Side-chain substitutions in a minibinder against a bacterial ParB/Sulfiredoxin domain-containing protein

Target sequence: MKTSTKKNNQTKDSIWMKEPEDHDFPAAQDYLELLFEPDEAKKMVEKLKTAPTITKKSKDILRASKLALLPETNIHVKENLKKVQKNKKLSPILLVRGQHELIIADGYHRLCCSYYLTEDLEVPCRLI

Starting binder sequence: SEEEIVREFRQRALEVIRTGSEEDYEFLRRDLEAAAEDPGFSPSVRELLRRVLRALERAWGRRQ

A model of the two together, with the target as the first chain:
């Protein structure tokens, strides 16, 4: 008599993975090597691998990074929007405190994508 | 100065990775390749530029 019918409203609340994917860390390292010596970038990535996953407001991340919100027409943002439409989840954002600004080491396009999917724009991230 | 040249190439690489077109990438890659082979720079600066080139190519291939 009871059906285990699930309401359809939880998919928006769960567009995020709880933890980063393994390939996010080499991607972060490749980006950080544009800013830092390879040994420094490697140490940062090792810290990111052990840092807890927390939440931050996407607007705060963009402001601290001095980066603009990319439009929906950006090809990488659009690719991420398509992923979520196909019920694939986005991995958390990887962040590094720089001397003058917050550095989005991985996930800038995912962050921008999430902005268009919900007004409650807290995103999971790791911050070192 | 030579240090400023390397820093400028790194900044250009970041901008290409963040928002650049494929045309922007190919232009920077060629410019950086030429700079990394320029005997007007010291050997240590040329090696730093080669590292920036490799980092640019890897970051572009991942398409963050």
């Amino acid at each position: 008599m009871k059906t285990s019918t699930k309401k359809n409203n939880q998919t928006k609340d769960s567009i995020w993975m709880k933890e980063p994917e393994d390939h996010d860390f080499p991607a972060a390292q490749d980006y950080l090597e544009l800013l830092f010596e390879p040994d420094e970038a490697k140490k940062m990535v090792e810290k990111l691998k052990t840092a807890p996953t927390i939440t931050k407001k996407s607007k705060d991340i963009l402001r601290a990074s001095k980066l603009a919100l990319l439009p929906e027409t950006n090809i990488h943002v659009k690719e991420n929007l398509k992923k979520v439409q196909k019920n694939k989840k986005l991995s958390p954002i990887l962040l590094v405190r720089g001397q003058h600004e917050l550095i989005i080491a991985d996930g800038y396009h995912r962050l921008c994508c999430s902005y268009y999917l919900t007004e409650d724009l807290e995103v999971p991230c790791r911050l070192i | 100065s030579e240090e400023e040249i390397v820093r400028e190439f790194r900044q250009r690489a970041l901008e290409v990775i963040r928002t650049g077109s494929e045309e922007d990438y190919e232009f920077l890659r060629r410019d950086l390749e030429a700079a990394a082979e320029d005997p007007g720079f010291s050997p240590s600066v040329r090696e730093l530029l080669r590292r920036v080139l490799r980092a640019l190519e890897r970051a572009w291939g991942r398409r963050q």

All structures and binding outcomes described here came from computation, not from experiment.

1. The first trial put histidine in place of binder Ala55, which lay in helix 3 against target Glu33 and Leu34. The substitution was predicted to be neutral, so the starting design remained the parent, the best design so far. Histidine kept both contacts and hydrogen-bonded to Glu33, to no evident advantage.

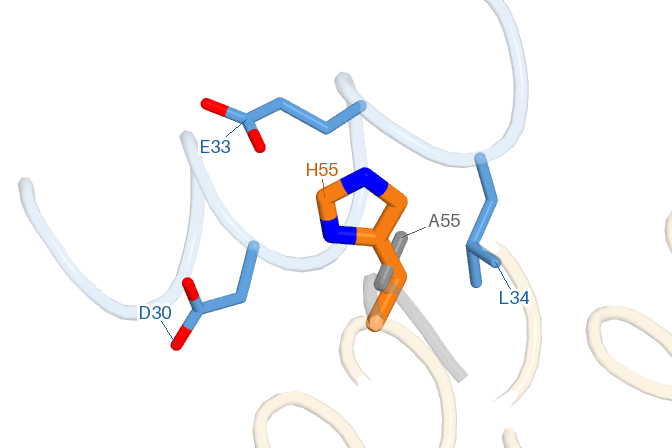
Histidine (orange) in place of binder Ala55 (gray), with target Asp30, Glu33 and Leu34 (blue). In every panel, a dashed line is a polar contact in that particular model; the text follows the consensus of the predictions, so the two can differ.

2. Valine was placed at binder Leu14, which touched target Tyr31, Leu34 and Leu35 from helix 1, and isoleucine at Val52, which grazed Leu34. Predicted affinity increased, and this became the parent. Val14 gave up Tyr31, while binder Ile17 reached Leu34 and Arg10 hydrogen-bonded to its backbone. Helix 1 may have seated better, though neither substitution was tested alone.

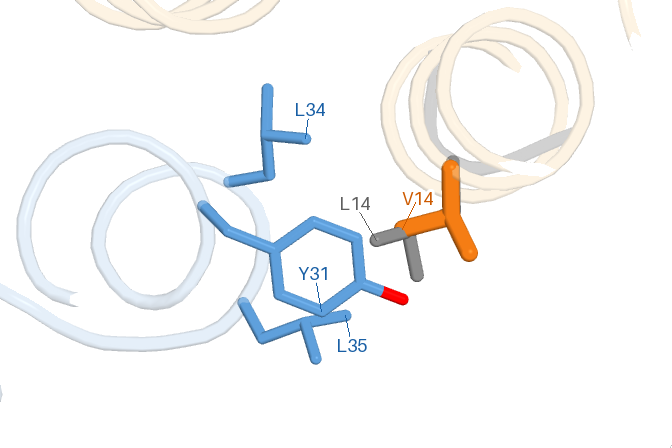
Valine in place of Leu14, with target Tyr31, Leu34 and Leu35.

3. Binder Arg18, which hydrogen-bonded to target Tyr31 and rested on Leu67 and Tyr108, became tyrosine. Predicted affinity hardly moved, and the parent stood. Tyrosine kept those contacts and added hydrogen bonds involving target Ile104 and His109, but binder Val14 lost Leu34, perhaps offsetting the gain.

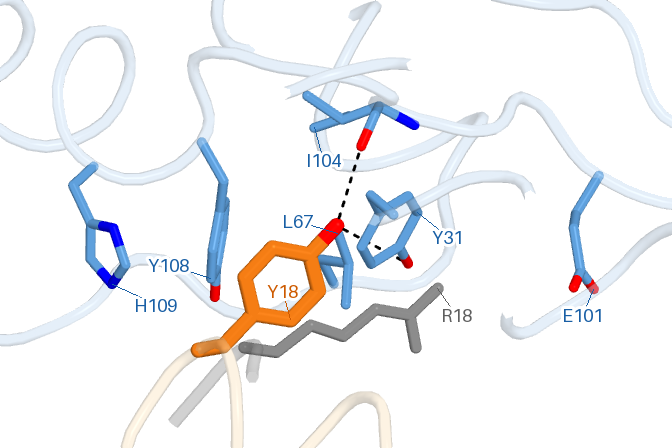
Tyrosine in place of Arg18, with target Tyr31, Leu67, Ile104, Tyr108 and His109.

4. This trial put aspartate in place of binder Arg10, which bonded to the backbone of target Leu34, and leucine in place of Arg58, which formed salt bridges with target Asp30 and Glu33. The pair was predicted to be strongly deleterious and was dropped. No reliable binding mode emerged. Removing positive charge near an acidic surface was a plausible cause.

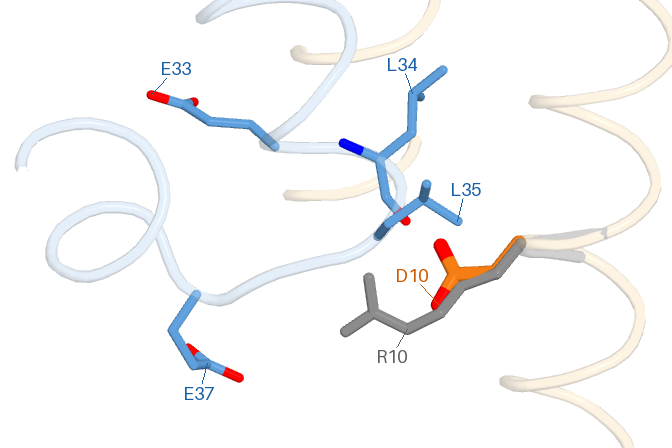
Aspartate in place of Arg10, overlaid on the parent's pose, with target Glu33, Leu34, Leu35 and Glu37.

5. Tryptophan was tried in place of binder Ala13, at the edge of target Leu34. The calculation heavily disfavored it, and the parent was kept. The binder could not be placed with confidence, suggesting too little room for an indole ring.

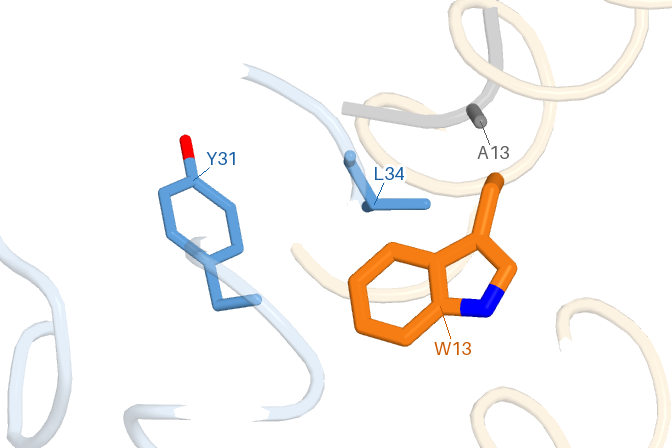
Tryptophan in place of Ala13, with target Tyr31 and Leu34.

6. Binder Arg62, in helix 3, lay against target Pro26 and Ala27 and formed a salt bridge with Asp30. Tyrosine in its place was predicted to destabilize the complex and was discarded. The ring kept Pro26 and Ala27 but lost Asp30, and binder Ile17 left Leu34. An aromatic group may have suited this partly charged site poorly.

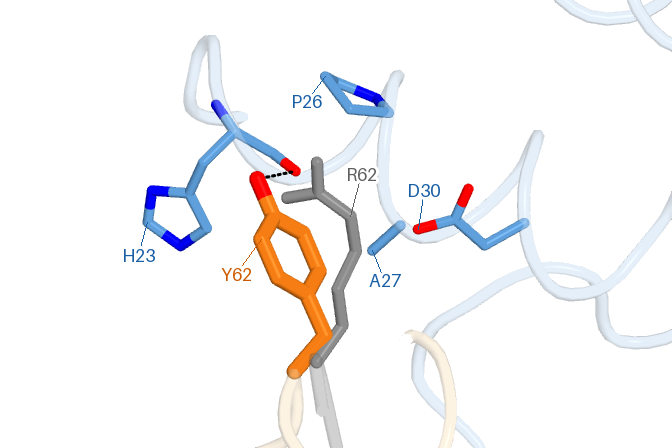
Tyrosine in place of Arg62, with target Pro26, Ala27 and Asp30.

7. Isoleucine went in place of binder Val14, which touched target Leu34 and Leu35. Predicted affinity decreased, so valine stayed. Isoleucine met the same leucines, but binder Ile17 lost Leu34, as though the extra carbon had nudged helix 1 away.

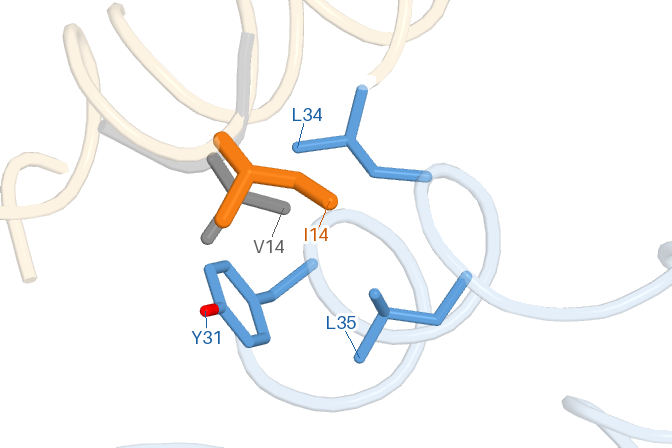
Isoleucine in place of Val14, with target Tyr31, Leu34 and Leu35.

8. Phenylalanine was put in place of binder Arg62, the neighbor of target Pro26, Ala27 and Asp30. It was disfavored by the calculation and set aside. The ring touched all these residues without a salt bridge, and binder Ile17 again lost Leu34. The similar result with tyrosine suggested that the ring, more than the hydroxyl, was the difficulty.

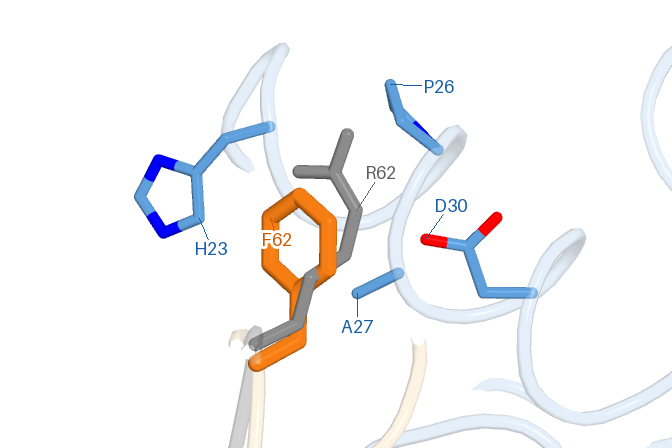
Phenylalanine in place of Arg62, with target Pro26, Ala27 and Asp30.

9. Asparagine took the place of binder Arg18, beside target Tyr31, Leu67 and Tyr108, and aspartate that of Arg62, the partner of target Asp30. Together they were predicted to stabilize the complex greatly, giving a new parent. Asn18 left Leu67 but kept the Tyr31 hydrogen bond, packed against both tyrosines and bonded through its backbone to target His109. Asp62 touched Ala27 and sat near Asp30, normally a repulsive arrangement. Shorter side chains may have allowed a closer fit, but their separate contributions were unresolved.

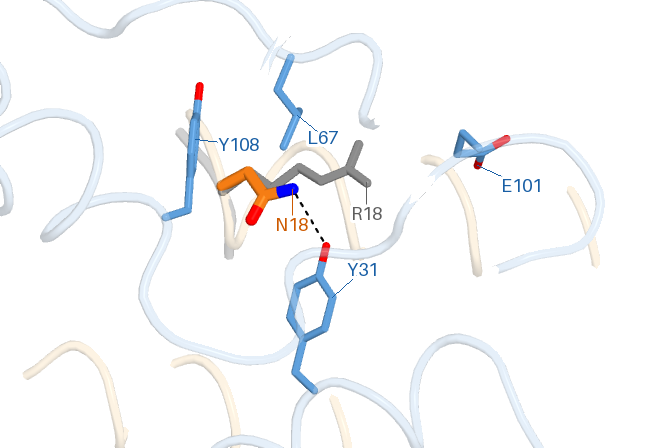
Asparagine in place of Arg18, with target Tyr31, Leu67 and Tyr108.

10. Lysines were put in place of binder Arg10, bonded to the backbone of target Leu34, and Arg51, paired with target Glu37. The combination was predicted to be deleterious and was not retained. Lys10 only brushed Leu34, and Lys51 made no lasting contact. Charge alone apparently could not replace arginine's reach and hydrogen bonding at one or both sites.

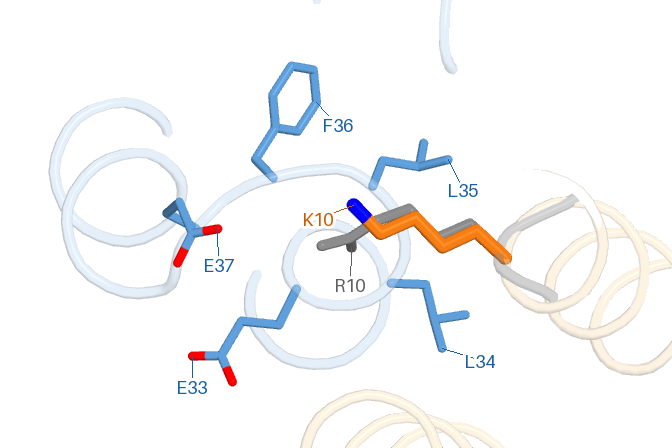
Lysine in place of Arg10, with target Glu33, Leu34 and Glu37.

11. Binder Ile17, which rested on target Tyr31 and Leu34, became asparagine. Predicted affinity decreased, leaving the parent unchanged. Asn17 kept only Tyr31, and the backbone of binder Arg63 lost a hydrogen bond to target His76. A polar amide was probably a poor match for this hydrophobic patch.

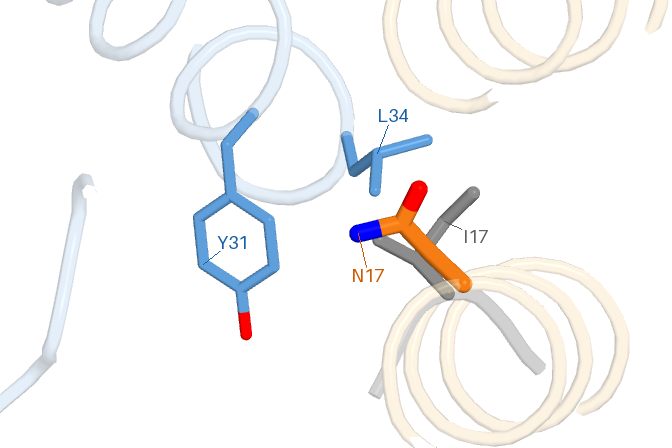
Asparagine in place of Ile17, with target Tyr31 and Leu34.

12. The next trial combined phenylalanine in place of binder Val14, against target Leu34 and Leu35, with tyrosine in place of Leu56, which skimmed Leu34. The calculation disfavored the pair, and it was dropped. Phe14 traded Leu34 for Tyr31, Tyr56 stayed peripheral, and binder Ala55 lost Leu34. Crowding at position 14 would agree with trial 7, although tyrosine could also have contributed.

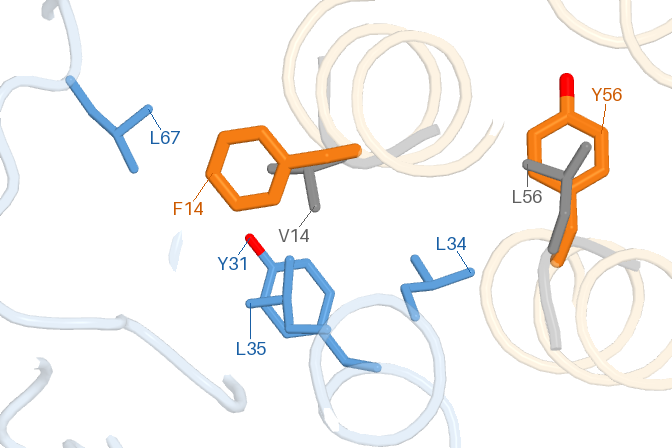
Phenylalanine in place of Val14 and tyrosine in place of Leu56, with target Tyr31, Leu34 and Leu35.

13. Asparagine replaced binder Arg10, which bonded to the backbone of target Leu34, and lysine replaced the terminal Gln64, which grazed target His76. This was predicted to destabilize the complex, and the parent stood. Asn10 lost the hydrogen bond, probably for lack of reach, while Lys64 found no steady partner.

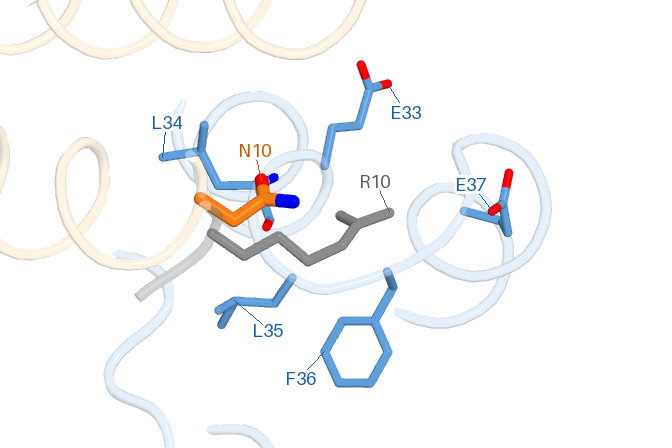
Asparagine in place of Arg10, with target Glu33, Leu34 and Glu37.

14. Aspartate was put in place of binder Asn18, which met target Tyr31, Tyr108 and His109, and phenylalanine in place of Ala59, lightly touching target Asp30, Tyr31 and Leu34. Predicted affinity decreased, and neither was kept. Asp18 preserved the asparagine's contacts and Phe59 lay against Tyr31, but the binder shifted, breaking the Arg10 hydrogen bond and Arg51 salt bridge. The new ring may have forced the movement.

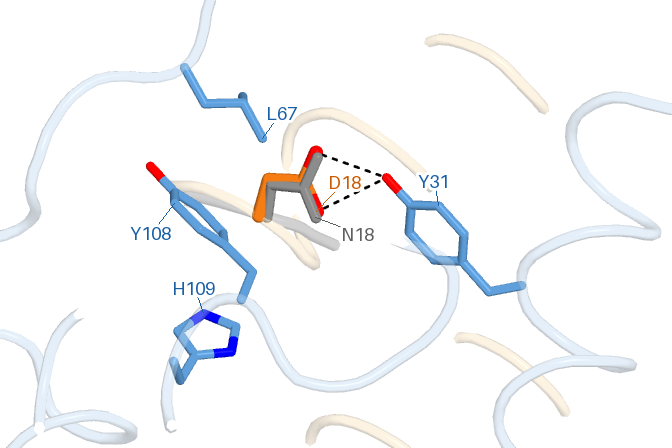
Aspartate in place of Asn18, with target Tyr31, Tyr108 and His109.

15. Binder Arg51, paired with target Glu37, became tryptophan, and Leu56, at the margin of target Leu34, became lysine. The pair was predicted to be neutral, so the parent remained. Trp51 lay against target Glu33 and Pro38, while Lys56 stayed marginal. The ring's packing may have made up for the lost salt bridge and binder Ala55's lost contacts.

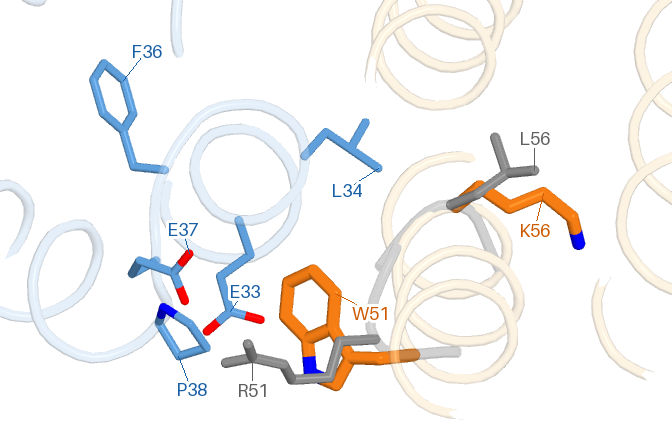
Tryptophan in place of Arg51 and lysine in place of Leu56, with target Glu33, Leu34, Glu37 and Pro38.

16. Valine was tried in place of binder Asp62, which touched target Ala27 near Asp30. It was predicted to be deleterious, so aspartate stayed. Valine kept Ala27 and removed the like-charge pairing, but binder Arg58 lost its salt bridge to target Glu33. Aspartate may have helped orient that arginine, one helical turn away.

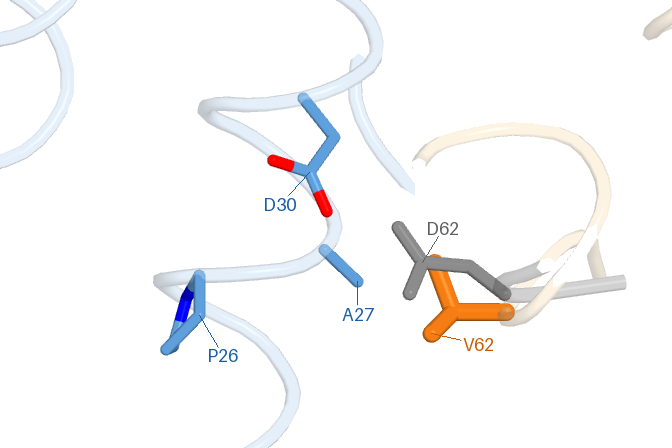
Valine in place of Asp62, with target Pro26, Ala27 and Asp30.

17. Phenylalanine went in place of binder Leu56, which made only glancing contact with target Leu34. Predicted affinity increased greatly, and the variant became the parent. Phe56 itself remained peripheral, but binder Arg10 and Ala13 now pressed against Leu34 as Ala55 left it. These contacts did not fully explain the gain; the ring may have adjusted the packing between the binder's helices.

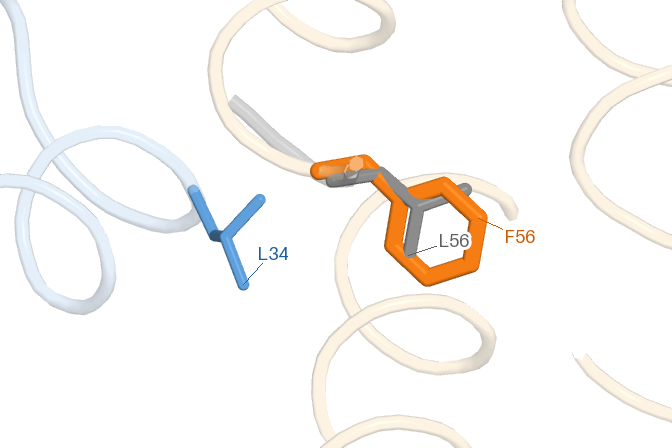
Phenylalanine in place of Leu56, with target Leu34.

18. Histidine took the place of binder Asn18, beside target Tyr31, Tyr108 and His109, and arginine that of Asp62, near target Ala27 and Asp30. The calculation strongly disfavored the pair, and it was discarded. Yet His18 added target Leu67, and Arg62 regained Pro26 and the Asp30 salt bridge. The contacts did not account for the loss, although it fitted the preference for shorter side chains inferred in trial 9.

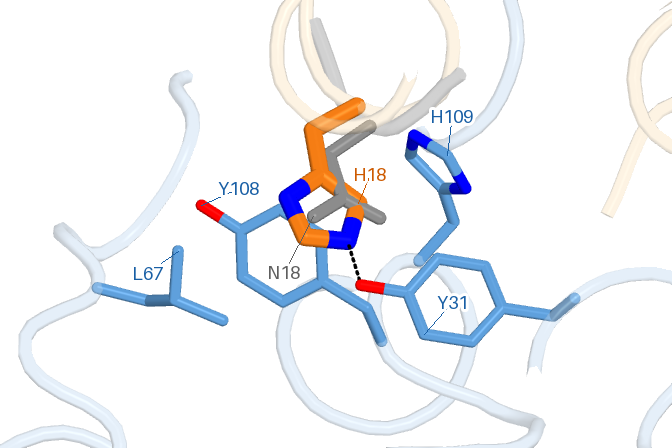
Histidine in place of Asn18, with target Tyr31, Leu67, Tyr108 and His109.

19. Phenylalanine was put in place of binder Ala55, against target Glu33, and valine in place of Arg58, which bridged target Asp30 and Glu33. These were predicted to destabilize the complex severely and were not adopted. Phe55 gained Leu34, but Val58 merely touched Asp30, and binder Arg10 and Ala13 lost Leu34. Both the missing salt bridges and the ring's bulk could have been responsible.

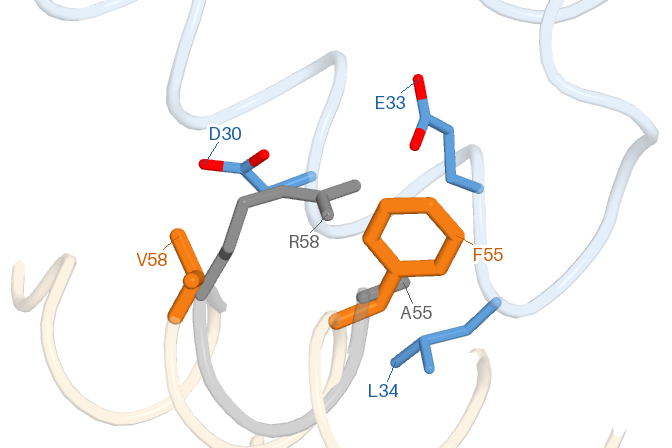
Phenylalanine in place of Ala55 and valine in place of Arg58, with target Asp30, Glu33 and Leu34.

The best design came from trial 17 and carried Val14, Asn18, Ile52, Phe56 and Asp62. Its interface was modelled with confidence, and its predicted affinity far exceeded that of the starting design.

Final binder sequence: SEEEIVREFRQRAVEVINTGSEEDYEFLRRDLEAAAEDPGFSPSVRELLRRILRAFERAWGDRQ

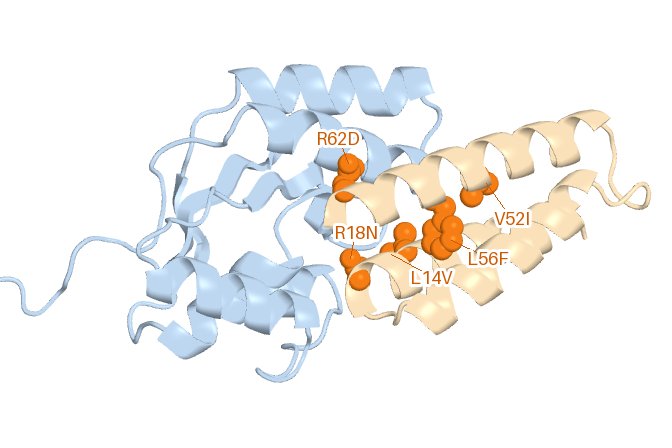
The final complex, with the target pale blue, the binder pale orange and the substituted side chains as orange spheres.

Against the hydrophobic patch of target Tyr31, Leu34 and Leu35, the predictions favored compact nonpolar binder residues: Ala13, Val14 and Ile17. They also favored Phe56 at the margin, probably for an indirect reason. Binder Arg10 held the backbone of target Leu34, and Asn18 supplied a short polar side chain beside target Tyr31, Tyr108 and His109.

Along the target's acidic stretch, the predictions favored binder Arg58 facing Asp30 and Glu33. Arg51 paired with target Glu37, though one variant with tryptophan there was tolerated. At binder position 62, aspartate was preferred to valine despite the nearby target Asp30.

The calculations argued against extra bulk at binder positions 13 and 14, asparagine at 17, and aromatic rings at 62. Every variant lacking Arg10 or Arg58 was also disfavored, although each carried a second substitution. Additional contacts, even a salt bridge, did not by themselves ensure higher predicted affinity.